The target is a Vibrio protein containing a resolvase/invertase-type recombinase catalytic domain.

Target sequence: MIGYLRVSPKIEDIDQRIEVMKNNTQGKLFIEKGVRGNVPLNERPQFQAARAMLNAGDTLLIWWMTDFGLGFKLAYDVITDLLSKGITVKTHHQDLTFSPNDAQTDALLRLIKGYEEIETYQRLMAAELGRRKLKGKPGEWEDKFRGRRANHELHKSIAKLLLTERTLQSIADETGASISTVKRVKAKLQHKMEMGGMHRHNDDKKHAEFLEKETHQNNADHKES

The binder is a nanobody, starting from: EVQLVESGGGLVQPGGSLTLSCAASGFSVKYKDMAWYRQAPGKKRELVAGITILGDTDYMDSVKGRFTISRDNAKNSVYLQMNSLRAEDTAVYYCATPKDWQSSYYDPEHLLWGQGTLVTVSS

Computed backbone of the complex, before any changes:
Amino acid sequence: MIGYLRVSPKIEDIDQRIEVMKNNTQGKLFIEKGVRGNVPLNERPQFQAARAMLNAGDTLLIWWMTDFGLGFKLAYDVITDLLSKGITVKTHHQDLTFSPNDAQTDALLRLIKGYEEIETYQRLMAAELGRRKLKGKPGEWEDKFRGRRANHELHKSIAKLLLTERTLQSIADETGASISTVKRVKAKLQHKMEMGGMHRHNDDKKHAEFLEKETHQNNADHKES
Amino acid sequence: EVQLVESGGGLVQPGGSLTLSCAASGFSVKYKDMAWYRQAPGKKRELVAGITILGDTDYMDSVKGRFTISRDNAKNSVYLQMNSLRAEDTAVYYCATPKDWQSSYYDPEHLLWGQGTLVTVSS
């Protein structure tokens, strides 16, 4: 069992955690010092050293998911990557285990993903409310936000096209949006992709569910032929 | 060693059906987002369909209602069921997955690719 622990000034019981982790890892504990939770894992020397010793069938022991960093997206992404390589992840705090091909693990992952989606939604709603407060001046606000619902659907269309090999001008021409609108949507999409990009998947989920119904019905008719 | 191997391509008439398979090795498809791309002659690769770890799917507009992406964890494989095929669906089809946990299957610059399988739709 290989351990990883991130030291933070906010952790009051860090010496106790180190002692417990040393006892449970039988000589392999990687301690990350002076590293903030927002530092990418691929830039953390102790995490990279721990990862290099892990093979399929091995177990990584951490204290809790915040050892990877803050936020449910990071925990979800790291745990699923390790599981894809056959690596088990255990937390000492609350004694959770994420094992490959385990039904309990699948349920925990769905829960973590659900909370990540809630966090993303709440952040986007707070940003929208802040935009409304900044645009509270009469006249200018009304003119600029007259088509707010139409602009939301337009922005979804632009975001989808930005994931293709199309030029920004080509996207503007197809959607009827200004080039500056396309550039703004691009900037928002890049920020969302860095923070987890959940809105795109949710919108596409509703569309995909509709298409799945149509496909299953067509497939059933085809098979009887 | 991580590999994606596509199969099931071939010649089919318009309105016909075909099932593509992608066998993965060196990792579990259960814990990876997976996608199908295609490339017609003289064109860039384009996303056809994607499936997330949790089973959420996305399709390009022109194939919605005709194509279905699915995953079989026991066979470590991903499938593309293609129905009501048209001449415009003629392309080399590629299975793909993000290279690392920070990547999206929407970003072709950061994907691992299979060798591709040719689908030809003609009379």
């Amino acid at each position: 069992m290989i351990g990883y622990l991130r030291v933070s000034p906010k952790i009051e019981d860090i010496d106790q955690r180190i002692e417990v982790m040393k006892n449970n890892t039988q000589g392999k504990l990687f301690i990350e010092k002076g590293v903030r939770g927002n530092v990418p894992l691929n830039e953390r020397p102790q995490f990279q050293a721990a990862r290099a010793m892990l093979n399929a069938g091995d177990t990584l022991l951490i204290w809790w998911m915040t050892d990877f960093g803050l936020g449910f997206k990071l925990a979800y992404d790291v745990i699923t990557d390790l599981l894809s390589k056959g690596i088990t992840v255990k937390t000492h705090h609350q004694d959770l285990t994420f094992s490959p091909n385990d039904a309990q693990t699948d349920a925990l992952l769905r829960l973590i993903k659900g909370y990540e989606e809630i966090e993303t939604y709440q952040r986007l709603m707070a940003a929208e409310l802040g935009r409304r407060k900044l645009k509270g001046k009469p006249g200018e606000w009304e003119d600029k936000f007259r088509g707010r619902r139409a602009n939301h659907e337009l922005h979804k269309s632009i975001a989808k096209l930005l994931l293709t090999e199309r030029t920004l001008q080509s996207i503007a021409d197809e959607t009827g949006a200004s080039i500056s609108t396309v550039k703004r949507v691009k900037a928002k999409l890049q920020h969302k992709m860095e923070m987890g990009g959940m809105h795109r998947h949710n919108d596409d989920k509703k569309h995909a569910e509709f298409l799945e119904k149509e496909t299953h019905q067509n497939n059933a008719d085809h098979k009887e032929s | 060693e991580v590999q994606l191997v596509e199969s099931g391509g071939g010649l089919v008439q318009p309105g016909g059906s075909l099932t593509l398979s992608c066998a993965a090795s060196g990792f579990s498809v259960k814990y990876k987002d997976m996608a199908w791309y295609r490339q017609a002659p003289g064109k860039k690769r384009e996303l056809v369909a994607g499936i997330t770890i949790l089973g959420d799917t996305d399709y390009m507009d022109s194939v919605k209602g005709r194509f279905t992406i699915s995953r079989d964890n026991a066979k470590n494989s991903v499938y593309l069921q293609m129905n009501s095929l048209r001449a415009e669906d003629t392309a080399v089809y590629y299975c793909a997955t993000p290279k690392d946990w920070q990547s999206s299957y929407y970003d072709p610059e950061h994907l691992l690719w299979g060798q591709g399988t040719l689908v030809t739709v003609s009379s």

The site is mostly helical, taking in much of target Y76 to K85, along with D106, L109, R110, K113 and nearby helix and loop residues. Numbering is sequential along each chain, with no antibody scheme. All structures and outcomes here are computed, so every statement about binding is a forecast from a modelled interface, not a measurement.

In the opening round, what does D56W in the binder's CDR2 do?

Prediction: Predicted affinity falls sharply. D56 has no lasting contact with the target, yet with a bulky tryptophan there the nanobody cannot be placed reliably. The contacts do not explain this, and the starting design stays.

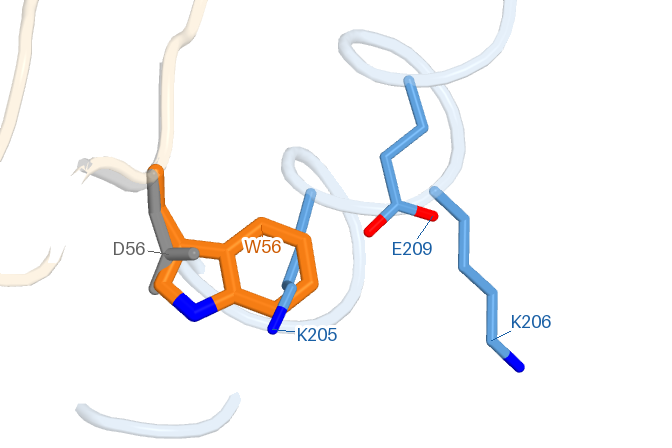
D56W laid onto the earlier pose near target K205, K206 and E209, with the old side chain gray, the new one orange and target residues blue. Dashes in these pictures mark polar contacts in a single prediction; the description keeps to bonds found in a majority of the models.

How do D58E in CDR2 and W101F in CDR3 fare together?

Prediction: The variant is expected to be a stronger binder and becomes the best design so far. Binder position 58 makes no steady contact either way. In a different pose, F101 keeps the tryptophan's contacts with target L41, D77, V78 and D81, losing L74. A smaller ring may fit this partly hydrophobic patch better, but neither substitution can be credited alone.

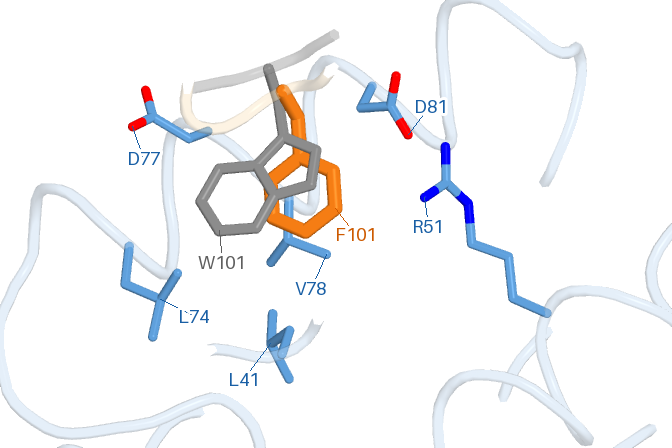
W101F with target L41, R51, L74, D77, V78 and D81.

What follows from T52D in CDR2 with Q102R in CDR3?

Prediction: Predicted affinity falls steeply, and both are dropped. Beforehand, binder T52 has no stable contact and Q102 only grazes target P40 and N42. Afterwards, no dependable pose emerges. Either new charge could be responsible.

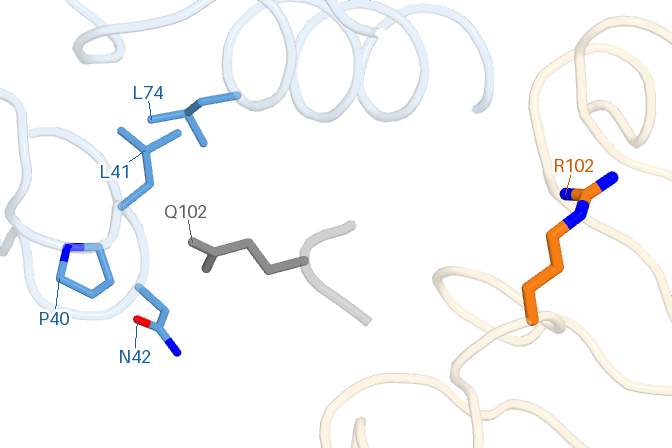
Q102R laid onto the earlier pose, with target P40, L41, N42 and L74.

What if K32E reverses a charge in CDR1?

Prediction: A much weaker binder is expected, so K32 stays. The lysine rests against target S84, whereas the glutamate variant has no reliable pose. Target D81 lies nearby and may suit a positive neighbour while repelling a negative one.

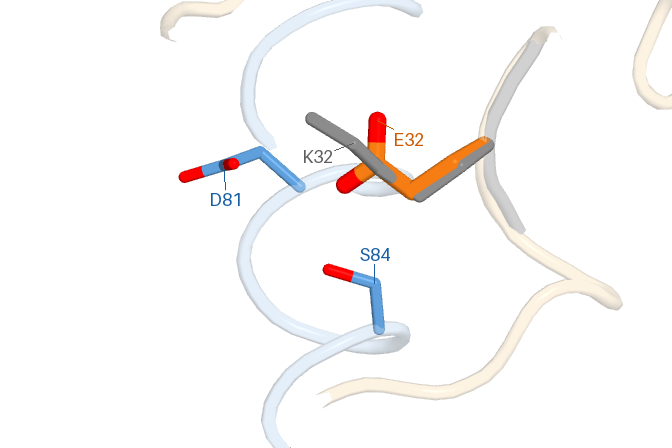
K32E laid onto the earlier pose, with target D81 and S84.

How does CDR1 respond to K30H with K32L?

Prediction: Predicted affinity falls far below that of the best design so far. The pair removes the lysine that forms a salt bridge with target D106 and the one lying against target S84, leaving no convincing pose. Lost positive charge is a plausible cause, though this round cannot separate the substitutions.

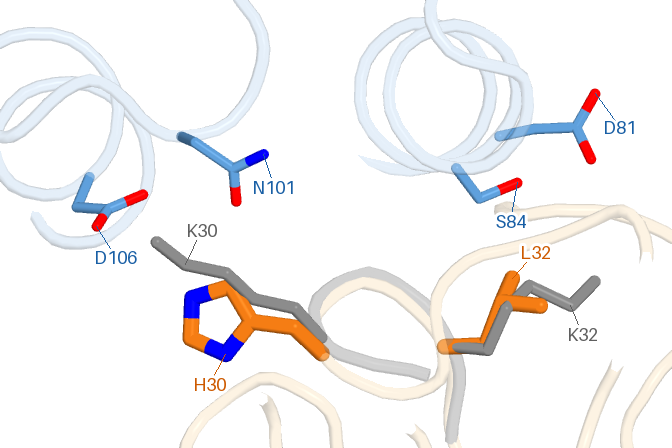
K30H and K32L laid onto the earlier pose, with target D81, S84, N101 and D106.

And S28T with K32F, in the same loop?

Prediction: This variant is also expected to be a far weaker binder, and is set aside. Binder S28 and K32 both touch target S84, with S28 adding a backbone-to-backbone hydrogen bond, but the variant's placement is uncertain. Every design lacking K32 fares badly, which suggests that the lysine matters, although S28T may contribute here.

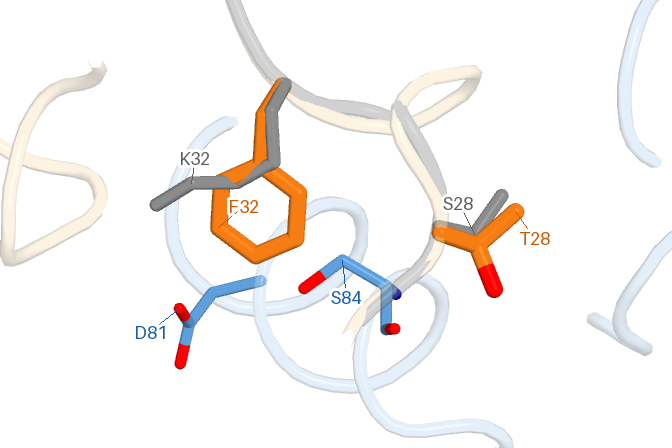
K32F and S28T laid onto the earlier pose, with target D81 and S84.

What happens when I53V shortens a CDR2 side chain?

Prediction: Predicted affinity is about unchanged, and I53 stays. Isoleucine sits against target Y76 and T80, while valine only brushes them in a shifted pose. Close packing by the extra carbon apparently adds little.

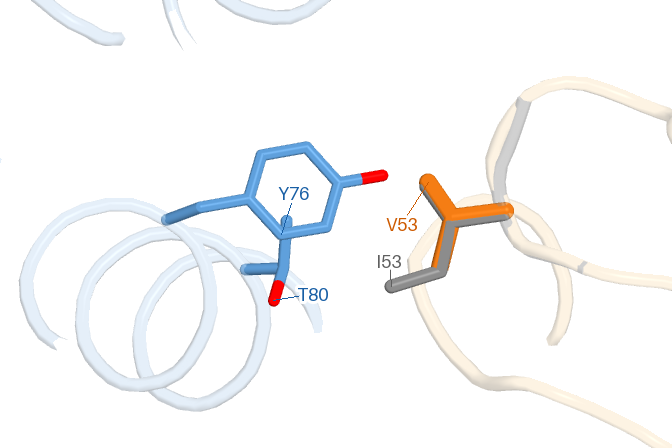
I53V with target Y76 and T80, the old binder laid onto the new pose.

What about I53Y at the same position?

Prediction: Predicted affinity falls a long way. The packing against target Y76 and T80 gives way to an unresolved pose. Since valine is tolerated, the likely reading is that this spot accepts a modest aliphatic group but lacks room for a tyrosine ring.

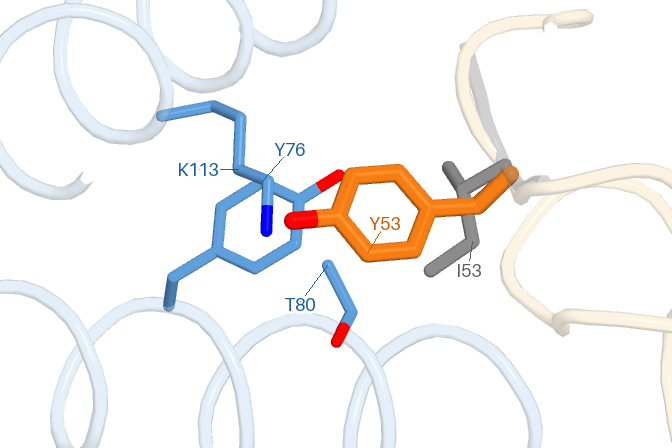
I53Y laid onto the earlier pose, with target Y76, T80 and K113.

What does S103P do in CDR3?

Prediction: Predicted affinity rises, and P103 is carried forward. Serine has no steady contact, and proline only skims target K73 and D77, but the pose shifts. Binder F27 now meets target K85, and binder D100 forms a salt bridge with that lysine while coming close to the like-charged target D81. Binder F101 loses contact with target D77. Proline restricts the backbone, so it may help by shaping the loop for its neighbours.

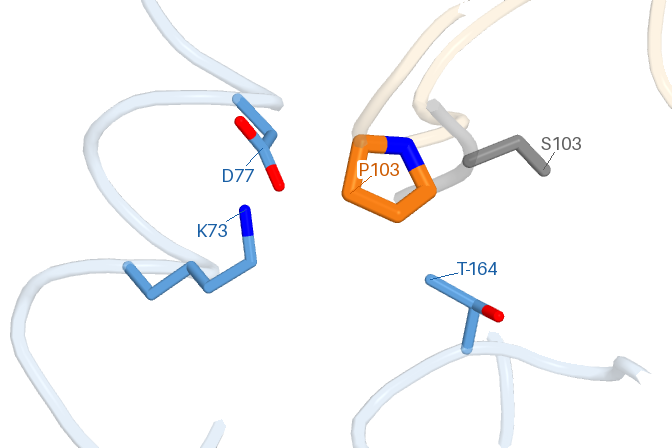
S103P with target K73, D77 and T164, the old binder laid onto the new pose.

How does P103N compare at that position?

Prediction: The design is expected to be a weaker binder, so proline remains. The pose changes, and asparagine does not keep even the light contact with target K73 and D77. Like serine, it is more flexible than proline, which fits the idea that loop shape counts here.

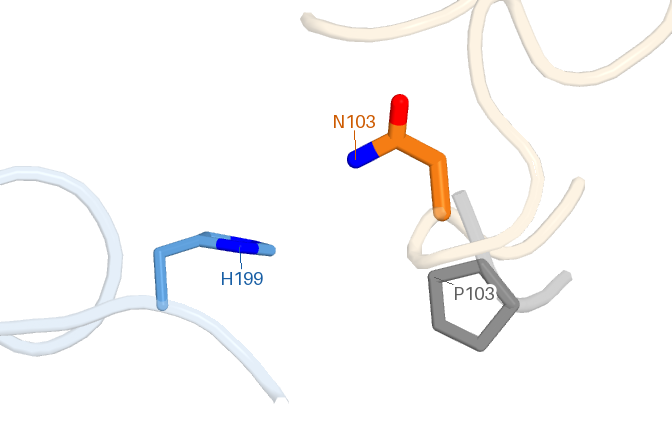
P103N with target H199, the old binder laid onto the new pose.

What comes of lengthening a CDR3 acid with D100E?

Prediction: A stronger binder is expected, and this is now the best design so far. Aspartate pairs with target K85 but presses against the negative target D81. In a shifted pose, glutamate keeps the K85 bridge, leaves D81, and both packs against and forms a salt bridge with target R51. The extra methylene seems to carry the charge from repulsion into attraction.

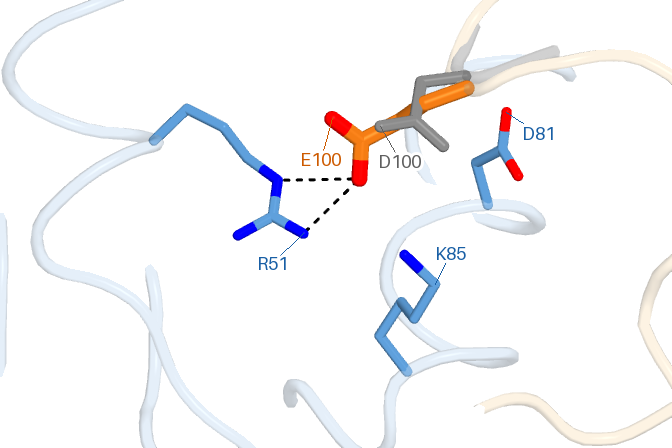
D100E with target R51, D81 and K85.

Next door in CDR3, what is the effect of F101V?

Prediction: Predicted affinity falls heavily, and F101 is kept. By this round the phenylalanine lies against target L41, F47, R51, V78, D81 and L82, with a backbone hydrogen bond to D81. Valine packs only against target D77. As the pose shifts, binder F27 loses target S84 and K85, and binder E100 loses its K85 bridge. Valine is probably too small to fill the patch and hold the neighbouring contacts in place.

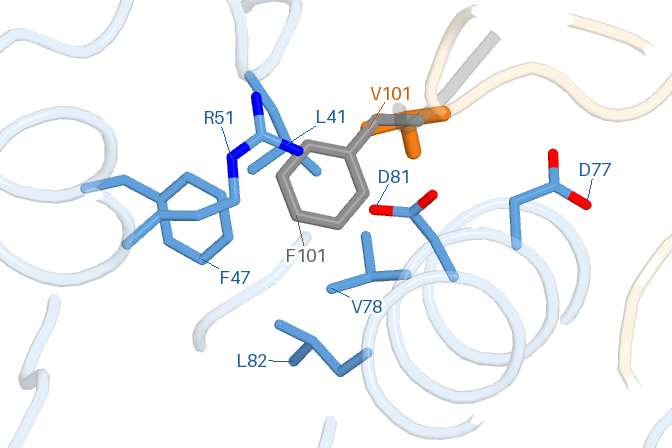
F101V with target L41, F47, R51, D77, V78, D81 and L82.

Where does K99Y, also in CDR3, leave the design?

Prediction: Predicted affinity holds roughly level, and K99 stays. The pose shifts, but lysine and tyrosine alike make only glancing contact with target D81, suggesting that this position contributes little directly.

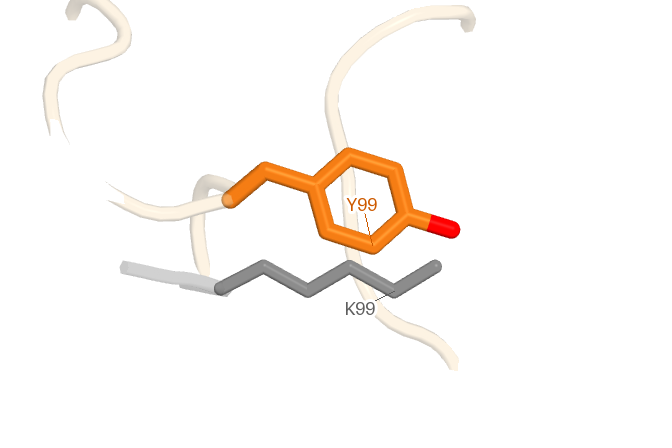
K99Y, with no target residue close enough to be drawn.

What if F101M puts a flexible chain in place of the CDR3 ring?

Prediction: The result is expected to be a far weaker binder. Methionine still reaches target F47, V78 and D81, but loses L41, R51, L82 and the backbone hydrogen bond. The pose shifts, and binder E100 again loses its bridge to target K85. Hydrophobicity alone appears insufficient without the ring's broad, rigid shape.

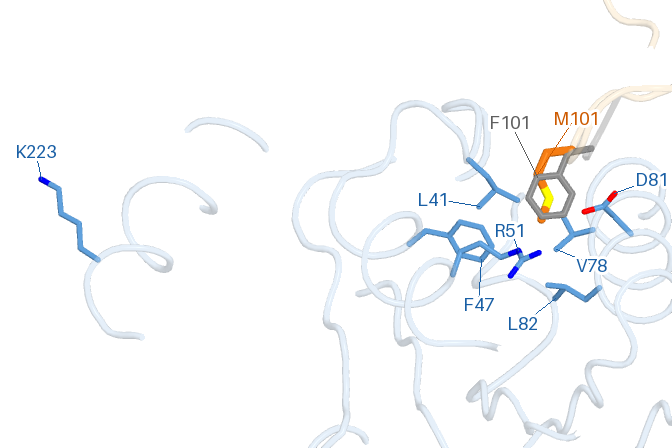
F101M with target L41, F47, R51, V78, D81, L82 and K223.

The best design overall carries D58E, D100E, W101F and S103P, and is expected to be a much stronger binder than the start.

Final sequence: EVQLVESGGGLVQPGGSLTLSCAASGFSVKYKDMAWYRQAPGKKRELVAGITILGDTEYMDSVKGRFTISRDNAKNSVYLQMNSLRAEDTAVYYCATPKEFQPSYYDPEHLLWGQGTLVTVSS

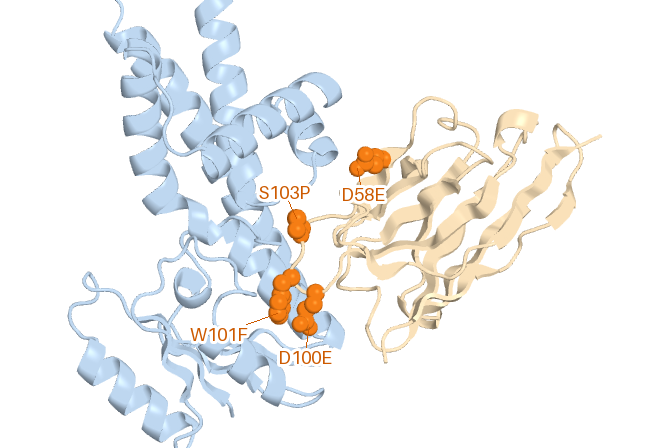
The whole final complex, target pale blue and binder pale orange, with side chains that differ from the start as orange spheres.

Against this target, the predictions favor a CDR3 with phenylalanine at 101 for the hydrophobic patch of target L41, F47, V78 and L82. They also favor glutamate at 100, long enough to bridge target R51 and K85, and proline at 103, probably for loop shape.

In CDR1, they favor keeping the positive K30 and K32, which in the final model pair with target D106 and D81 respectively, though K30 is never changed alone. Binder F27 and S28 meet target S84, and the untested Y31 lies against target L83, S84, P100 and L109 while hydrogen bonding to N101 and D106. In CDR2, isoleucine or valine suits position 53, beside the untested L54, which rests on target R110 and K113.

The predictions argue against replacing K32, placing tyrosine at 53 or tryptophan at 56, combining T52D with Q102R, and trading the ring at 101 for valine or methionine.